Q: What surface of the target does the binder cover?

A: The target is elongation factor Tu from Paenibacillaceae, possibly a single domain of it. The binder, a nanobody, covers a patch of beta strands and neighboring loops, mainly using its CDR2 and CDR3 loops. The structures and all changes in binding described here come from calculation, not experiment.

Q: These are the sequences, each numbered sequentially, with no antibody numbering scheme.

Target: MFELEVKDVFKITGRGYVIAGEITESGAILRNGDTLVNKEDREQKIEVNSIEMLNYGSASRKLNHIGFLTDISDEAAKALVGKRLCKK

Starting nanobody: EVQLVESGGGLVEAGGSLRLSCVASGLTLSDYALAWFRQVPGQEREFVSHISGIFDFTYYADSVKGRFTISRDNAKNAMYLQMNELKPDDTAVYYCAAISRYGGTADEPGSYAFWGQGTQVTVSS

The two are predicted to dock like this:
């Protein structure tokens, strides 16, 4: 199982939202094209469009941090802060 | 009153490096997402780099990716832009900007609530 806790969200023009978070369970690998599910709203599915090295160029990159692009509304993205997203 | 003050600009030869600083007063930068924009007279402000609020996730314009590094030091209430391998096309006034950490679009100037006055960077060939 893979699980992350969402910490930051921000939008990029023409690309959609970046969902950034801390990996809390790493039993599976997250890949482009995966679908994550909000643990608090199992009907909400979040598509992993691209896992980008968004902290690329940082001197101190944390191994348990991850970011990915997804296409969701402003309201959906804001509501994800603090939530846990998972895949089996 | 909120102030963002840039410094560190100047004249540098192509291939050189500069480090820009942005120091804030009247707000706590750790509560904000931060960005650098740049502007050549007669043109619109161009997105350079963004750093997110909590996890310091960074995003860069393609034209600077791999050459510029955005960072922050919350203890000093400051943000930085390390600019390496500078090119004449990097010549511009550089502005720091701040927005609440989930309030808008990272690469659009209209999303940012607070702005500095700018610092000039000039890259000679």
């Amino acid at each position: 199982m893979f699980e992350l806790e969402v910490k930051d969200v921000f939008k990029i023009t023409g690309r959609g939202y970046v969902i950034a978070g801390e990996i809390t369970e790493s039993g599976a690998i997250l890949r482009n094209g995966d679908t994550l599910v909000n643990k608090e709203d199992r009907e909400q599915k979040i598509e992993v469009n691209s896992i980008e090295m968004l902290n690329y160029g940082s001197a101190s990159r944390k191994l348990n941090h991850i970011g990915f692009l997804t296409d969701i509304s402003d309201e959906a993205a804001k509501a994800l802060v603090g939530k846990r997203l998972c895949k089996k | 009153e909120v102030q963002l003050v840039e410094s560190g600009g100047g004249l540098v030869e192509a291939g050189g490096s500069l480090r820009l600083s942005c120091v804030a007063s009247g707000l706590t930068l750790s509560d904000y997402a931060l960005a650098w924009f740049r502007q050549v007279p007669g043109q619109e402000r161009e997105f350079v780099s963004h750093i997110s609020g909590i996890f310091d996730f960074t995003y860069y314009a393609d034209s600077v990716k791999g050459r510029f590094t955005i960072s922050r030091d919350n203890a000093k209430n400051a943000m930085y832009l390390q600019m390496n391998e500078l090119k004449p096309d990097d010549t511009a006034v550089y502005y720091c900007a701040a927005i609440s950490r989930y309030g808008g679009t990272a690469d659009e100037p209209g999303s940012y609530a607070f702005w500095g006055q700018g610092t000039q960077v000039t890259v000679s060939s």

Each candidate is compared with the working design, the best so far. What does D107N do in CDR3, where Asp107 lies against the target's Ile12 and Thr13 and hydrogen bonds to Thr13?

A: Predicted binding is unchanged, and the swap is not kept. Asn107 retains the packing and the bond to Thr13's backbone but loses the one to its side chain. A negative charge seems unnecessary here.

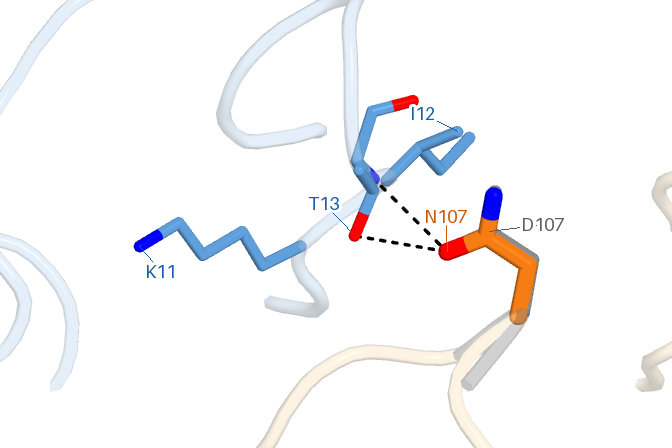
D107N is shown with the old side chain in gray, the new one in orange, and the target's Lys11, Ile12 and Thr13 in blue. Only one of the repeated predictions is pictured each time, with dashes for its possible hydrogen bonds; the text follows the consensus of the predictions, so the two can differ.

Q: In CDR2, Phe55 rests on the target's Lys7, Gly21, Glu22 and His65, and its backbone bonds to Asp8. What about F55Y?

A: The calculation has no preference, so Phe55 stays. Of those contacts, Tyr55 keeps only Lys7. A new hydrogen bond from the binder's Thr58 to the backbone of the target's Asn55 may compensate.

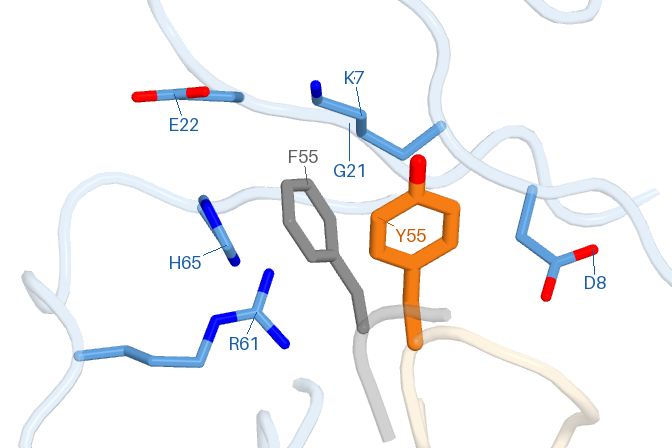
F55Y is shown with the target's Lys7, Asp8, Gly21, Glu22 and His65.

Q: Also in CDR2, Phe57 touches the target's Phe10, Ala20 and Leu54, while Thr58 bonds to the backbone of that leucine. How does F57T/T58K fare?

A: There is no predicted gain or loss, and neither swap is kept. Thr57 reaches Phe10 and Leu54 but not Ala20, and Lys58 trades the hydrogen bond for contact with the target's Asn55. The binder's Lys65 also comes near the like-charged target Arg15. The effects of the two swaps cannot be separated.

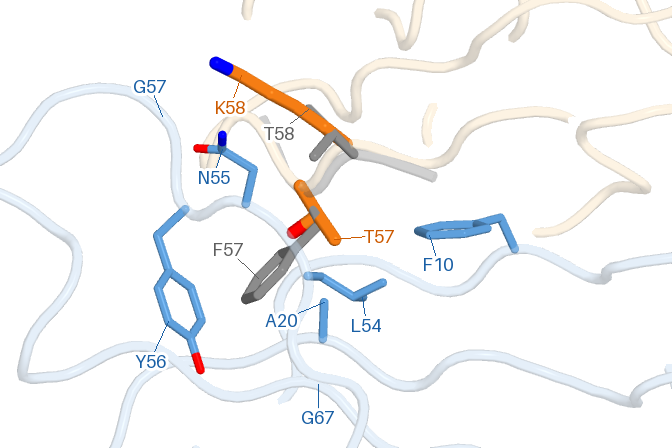
F57T/T58K is shown with the target's Phe10, Ala20, Leu54 and Asn55.

Q: And T58M alone, replacing the threonine that bonds to the target's Leu54?

A: Predicted binding stays level, so Thr58 remains. Met58 gives up that bond and leans on the target's Gly57, apparently an even exchange.

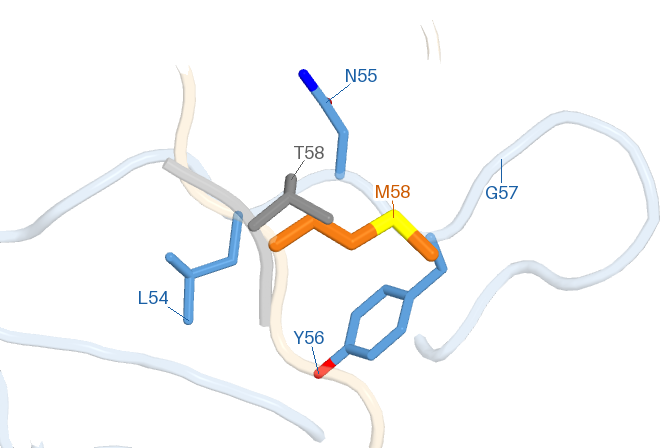
T58M is shown beside the target's Leu54, Asn55, Tyr56 and Gly57.

Q: Thr105 in CDR3 sits against the target's Lys11, Ile12 and Thr13. What happens with T105S?

A: It is neither favored nor disfavored by the calculation, and is set aside. Lacking threonine's methyl group, Ser105 touches only Lys11, and the binder's Ser52 loses its contact with the target's Asp8. The contacts do not explain why this costs nothing.

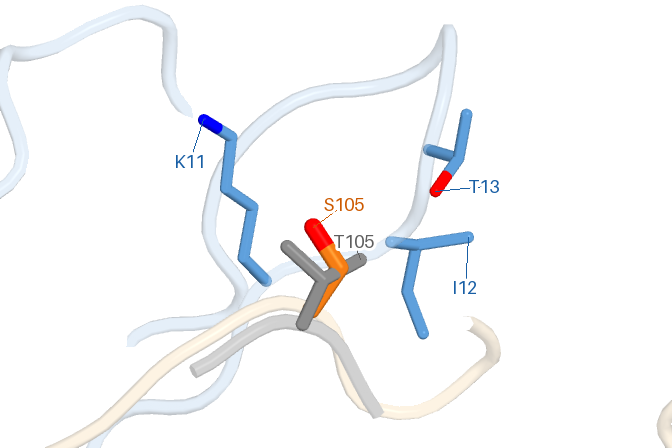
T105S is shown with the target's Lys11, Ile12 and Thr13.

Q: Tyr102, also in CDR3, just grazes the target's Val9 and Lys78. What comes of Y102E?

A: Predicted binding is unchanged, and Tyr102 stays. Glu102 finds no lasting partner, not even the positive Lys78. Elsewhere the binder's Asp62 gains a salt bridge to the target's Arg15, while Ser52 loses its packing against Asp8. Position 102 seems peripheral.

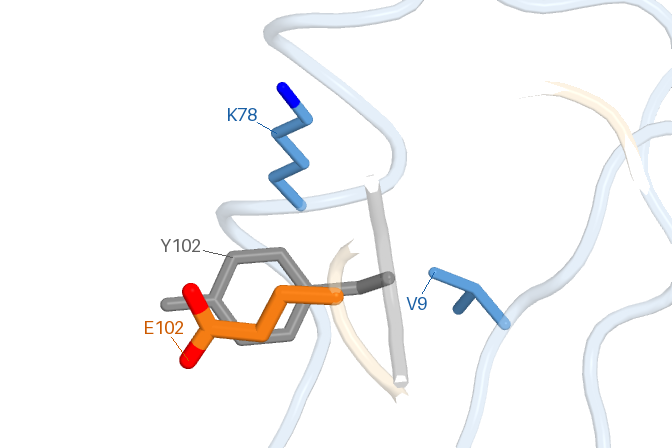
Y102E is shown with the target's Val9 and Lys78.

Q: The binder's Ile54 meets the target's Asp8 through packing and a backbone hydrogen bond, and Phe57 lies on Phe10, Ala20 and Leu54. What about I54V/F57V?

A: Predicted binding is improved, and this becomes the working design. Val54 keeps Asp8 and adds Lys7. Val57 touches the target's Phe10, Leu54 and Tyr56, while the binder's Phe55 now reaches Ala20. Backbone-to-backbone hydrogen bonds form from the binder's Asp56 and Thr58 to the target's Gly57 and Asn55, respectively. Smaller side chains may let the loops settle together, though this candidate cannot show which swap matters.

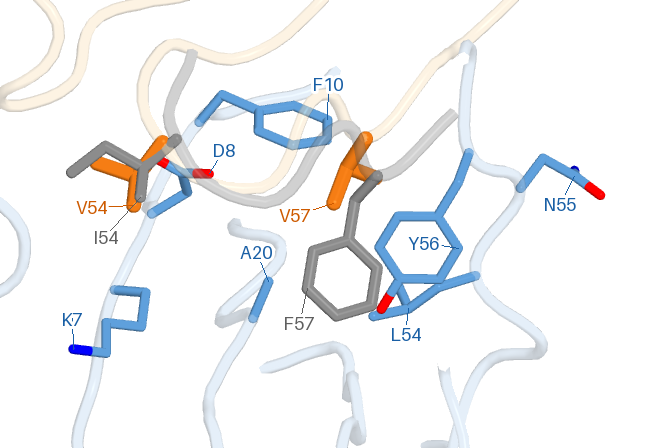
I54V/F57V is shown with the target's Lys7, Asp8, Phe10, Ala20, Leu54 and Tyr56.

Q: In this design Tyr102 rests on the target's Val81. What does Y102F do?

A: The prediction hardly moves, so the tyrosine stays. Phe102 makes the same contact, suggesting that the hydroxyl contributes little.

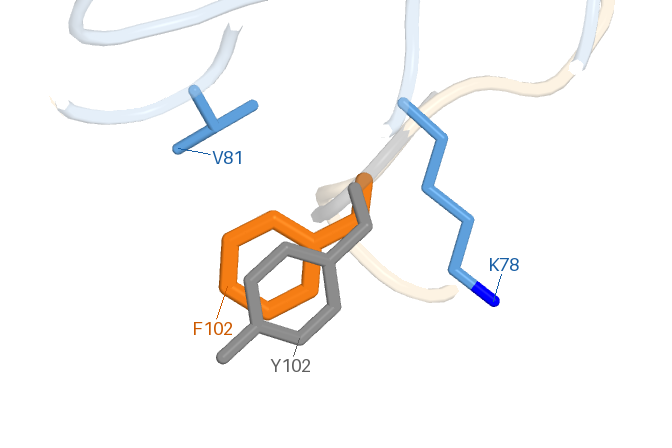
Y102F is shown with the target's Lys78 and Val81.

Q: Gly53 in CDR2 makes only faint contact with the target's Asp8. How does G53S fare?

A: Predicted binding is much weaker, and the swap is dropped. The calculation cannot place this candidate reliably on the target, so the cause is uncertain. There may be no room for a side chain, or the loop may need backbone angles that glycine adopts most easily.

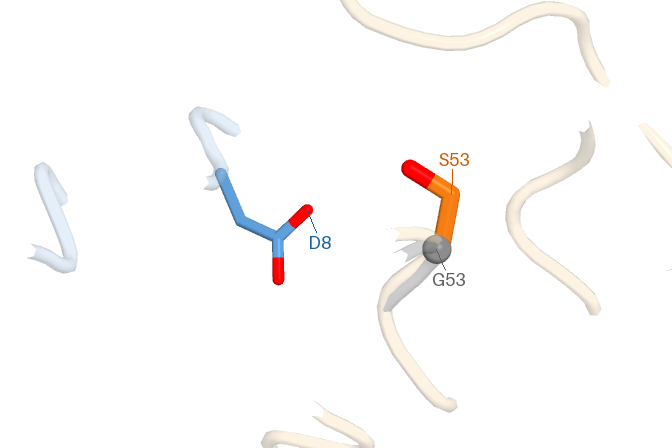
G53S, laid onto the working design's pose, is shown beside the target's Asp8.

Q: Tyr59 in CDR2 lies against the target's Ile12. What about Y59L?

A: This is a predicted gain, and Leu59 joins the working design. It touches Ile12 just as tyrosine does, so the contacts do not explain the difference. The site may suit something less bulky than a ring.

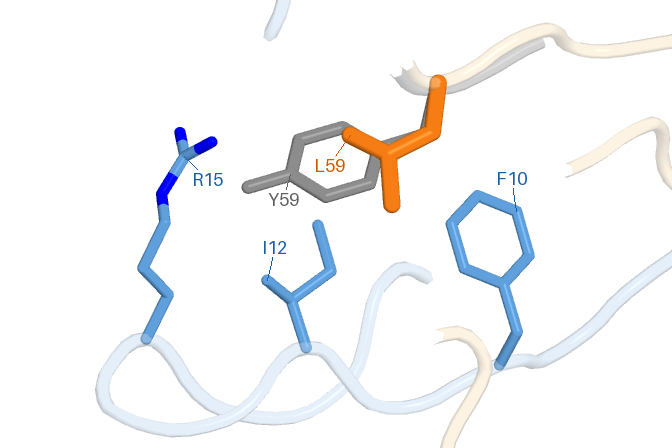
Y59L is shown with the target's Phe10, Ile12 and Arg15.

Q: The binder's Phe55 now spans the target's Lys7, Ala20, Gly21, Glu22, Tyr56 and His65, with its backbone bonded to Asp8. What happens with F55L?

A: The swap is favored by the calculation and carried forward. Leu55 keeps Lys7, Ala20, Gly21, His65 and the backbone bond, but not Glu22 or Tyr56. Since tyrosine offers no advantage either, a compact aliphatic side chain may fit this surface better than an aromatic one.

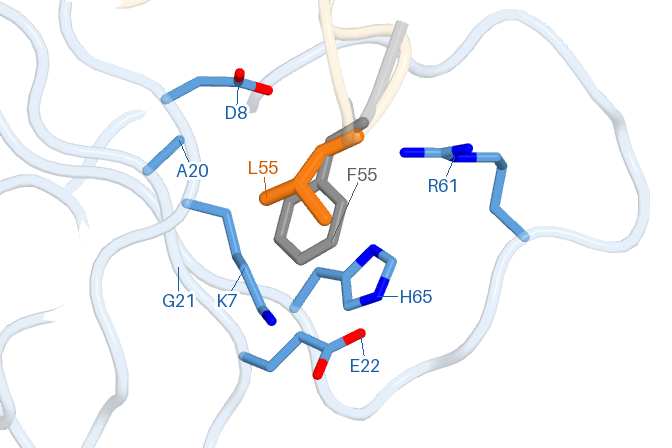
F55L is shown with the target's Lys7, Asp8, Ala20, Gly21, Glu22 and His65.

Q: Val54 touches the target's Lys7 and Asp8 and bonds to Asp8 through its backbone. What does the reversal V54I do?

A: Predicted binding is unchanged, and Val54 stays. Ile54 makes the same contacts. This suggests that the gain from I54V/F57V owes more to position 57, although the surrounding residues now differ.

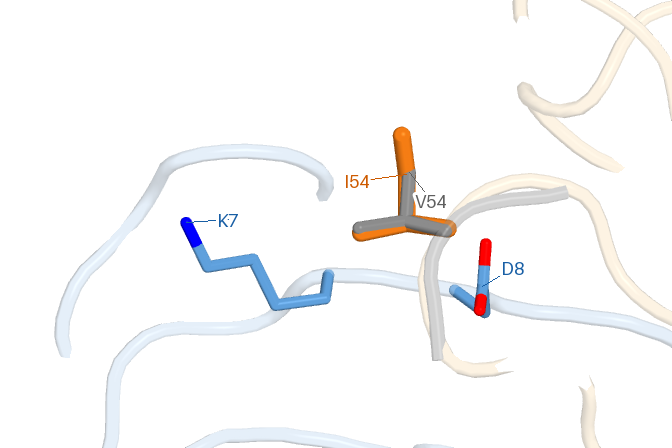
V54I is shown with the target's Lys7 and Asp8.

Q: Ser52 in CDR2 hydrogen bonds to the target's Asp8 and sits against both it and Phe10. What about S52K?

A: The result is a large predicted loss, so Ser52 stays. No trustworthy binding arrangement emerges. Although lysine could in principle pair with aspartate, it is probably too long for the space where serine's hydroxyl fits.

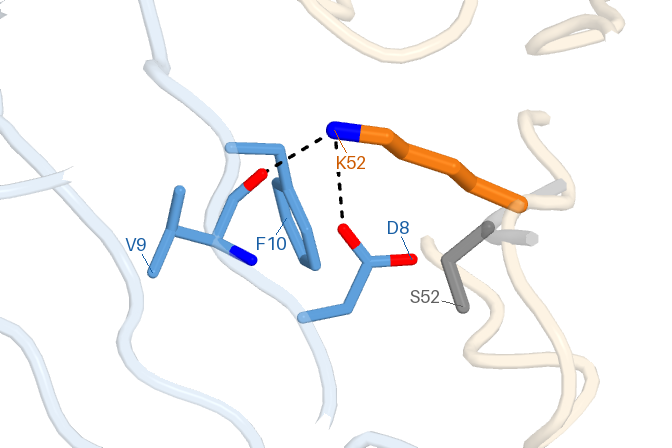
S52K is shown with the target's Asp8, Val9 and Phe10.

Q: The binder's Thr58 now bonds to the backbone of the target's Asn55 through both its own backbone and its side chain. How does T58Q fare?

A: Predicted binding is stronger, and Gln58 enters the working design. It keeps the backbone-to-backbone bond and trades the other for packing against Asn55, while the binder's Leu55 regains the target's Tyr56. The loop may sit better this way. Length alone is a doubtful explanation, given the neutral result for methionine in the starting design.

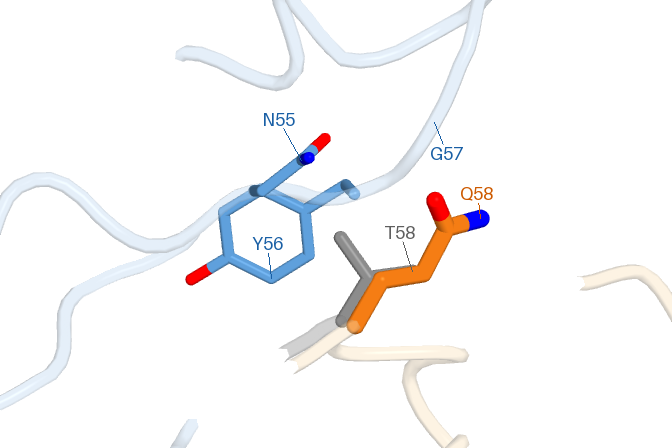
T58Q is shown with the target's Asn55, Tyr56 and Gly57.

Q: Leu59 now touches the target's Phe10 and Ile12. What comes of L59E?

A: Predicted binding is improved, and the swap is kept. Glu59 preserves both contacts and adds a salt bridge to the target's Arg15. Its carbon stem can lie along the hydrophobic residues while its carboxylate reaches the positive charge, which probably accounts for the gain.

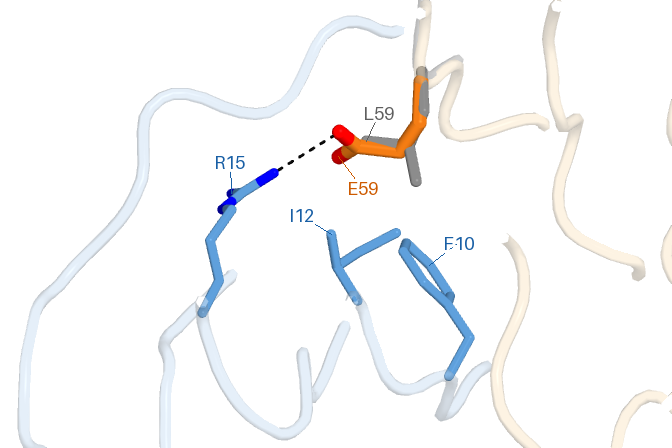
L59E is shown with the target's Phe10, Ile12 and Arg15.

Q: Gln58 is held to the target's Asn55 by a backbone-to-backbone bond. What does Q58L do?

A: The calculation rates the two about equally, so Gln58 remains. Leu58 keeps that bond and touches the target's Asn55, Tyr56 and Gly57, and the binder's Asp56 regains its backbone bond to Gly57. The extra contacts bring no evident advantage, and glutamine's amide seems dispensable.

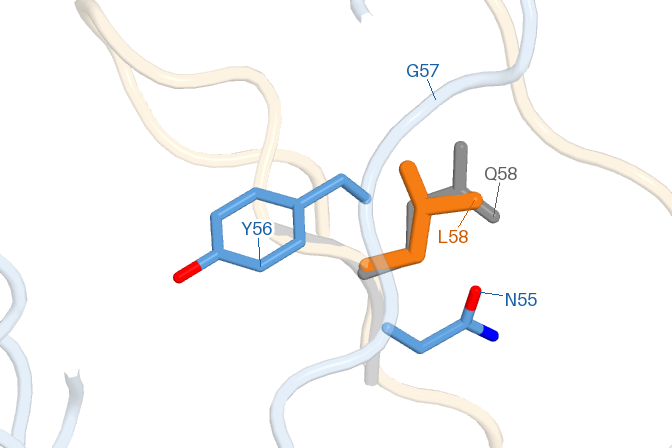
Q58L is shown with the target's Asn55, Tyr56 and Gly57.

Q: Val57 sits against the target's Phe10, Leu54 and Tyr56. What about V57I?

A: Predicted binding holds steady, and Val57 stays. Ile57 touches the same residues, and the binder's Leu55 picks up packing against the target's Asp8. This hydrophobic patch apparently accepts either branched side chain.

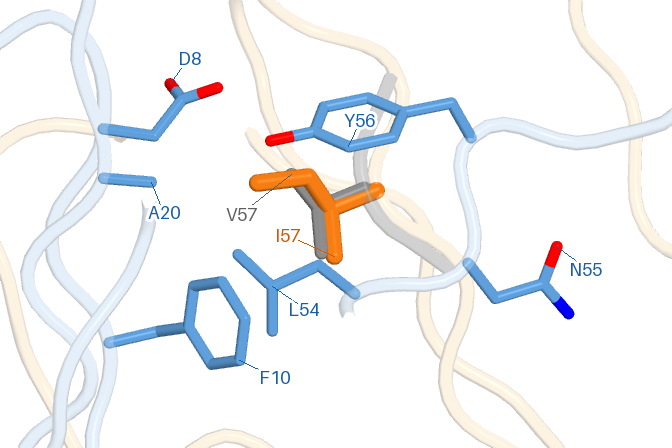
V57I is shown with the target's Asp8, Phe10, Leu54 and Tyr56.

Q: Which design comes out best overall?

A: The one carrying I54V/F55L/F57V/T58Q/Y59E, all in CDR2. Its predicted binding is much stronger than that of the starting nanobody, and its interface is modelled with confidence.

Final nanobody: EVQLVESGGGLVEAGGSLRLSCVASGLTLSDYALAWFRQVPGQEREFVSHISGVLDVQEYADSVKGRFTISRDNAKNAMYLQMNELKPDDTAVYYCAAISRYGGTADEPGSYAFWGQGTQVTVSS

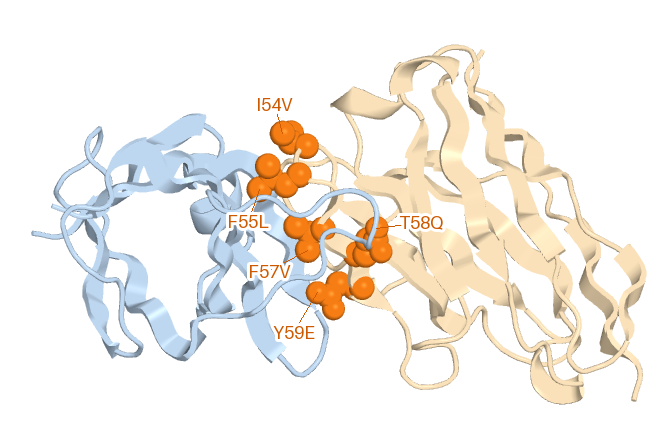
The whole final complex is shown with the target in pale blue, the binder in pale orange, and the side chains that differ from the start as orange spheres.

Q: What does this target want from a binder?

A: The predictions favor a closely fitting CDR2. The target's Asp8 takes hydrogen bonds from the binder's Ser52 and from the backbone of residues 53 to 55, while Phe10 is covered by the binder's His50, Ser52, Val57, Glu59 and Ala106. CDR3 holds the target's Lys11 through the backbones of Gly104 and Ala106, and Thr13 through Asp107.

For the binder's side chains, the calculation favors serine at 52, glycine at 53, valine or isoleucine at 54 and 57, and leucine at 55. Glutamine or leucine serves at 58, where the backbone pairs with the target's Asn55. Glutamate is preferred at 59, within reach of the target's Arg15. Positions 102, 105 and 107 tolerate the swaps tried, without a predicted gain.

Aromatic rings at 55 and 59, and probably 57, are less favored. Above all, the predictions argue against added bulk at 52 or 53, beside the target's Asp8.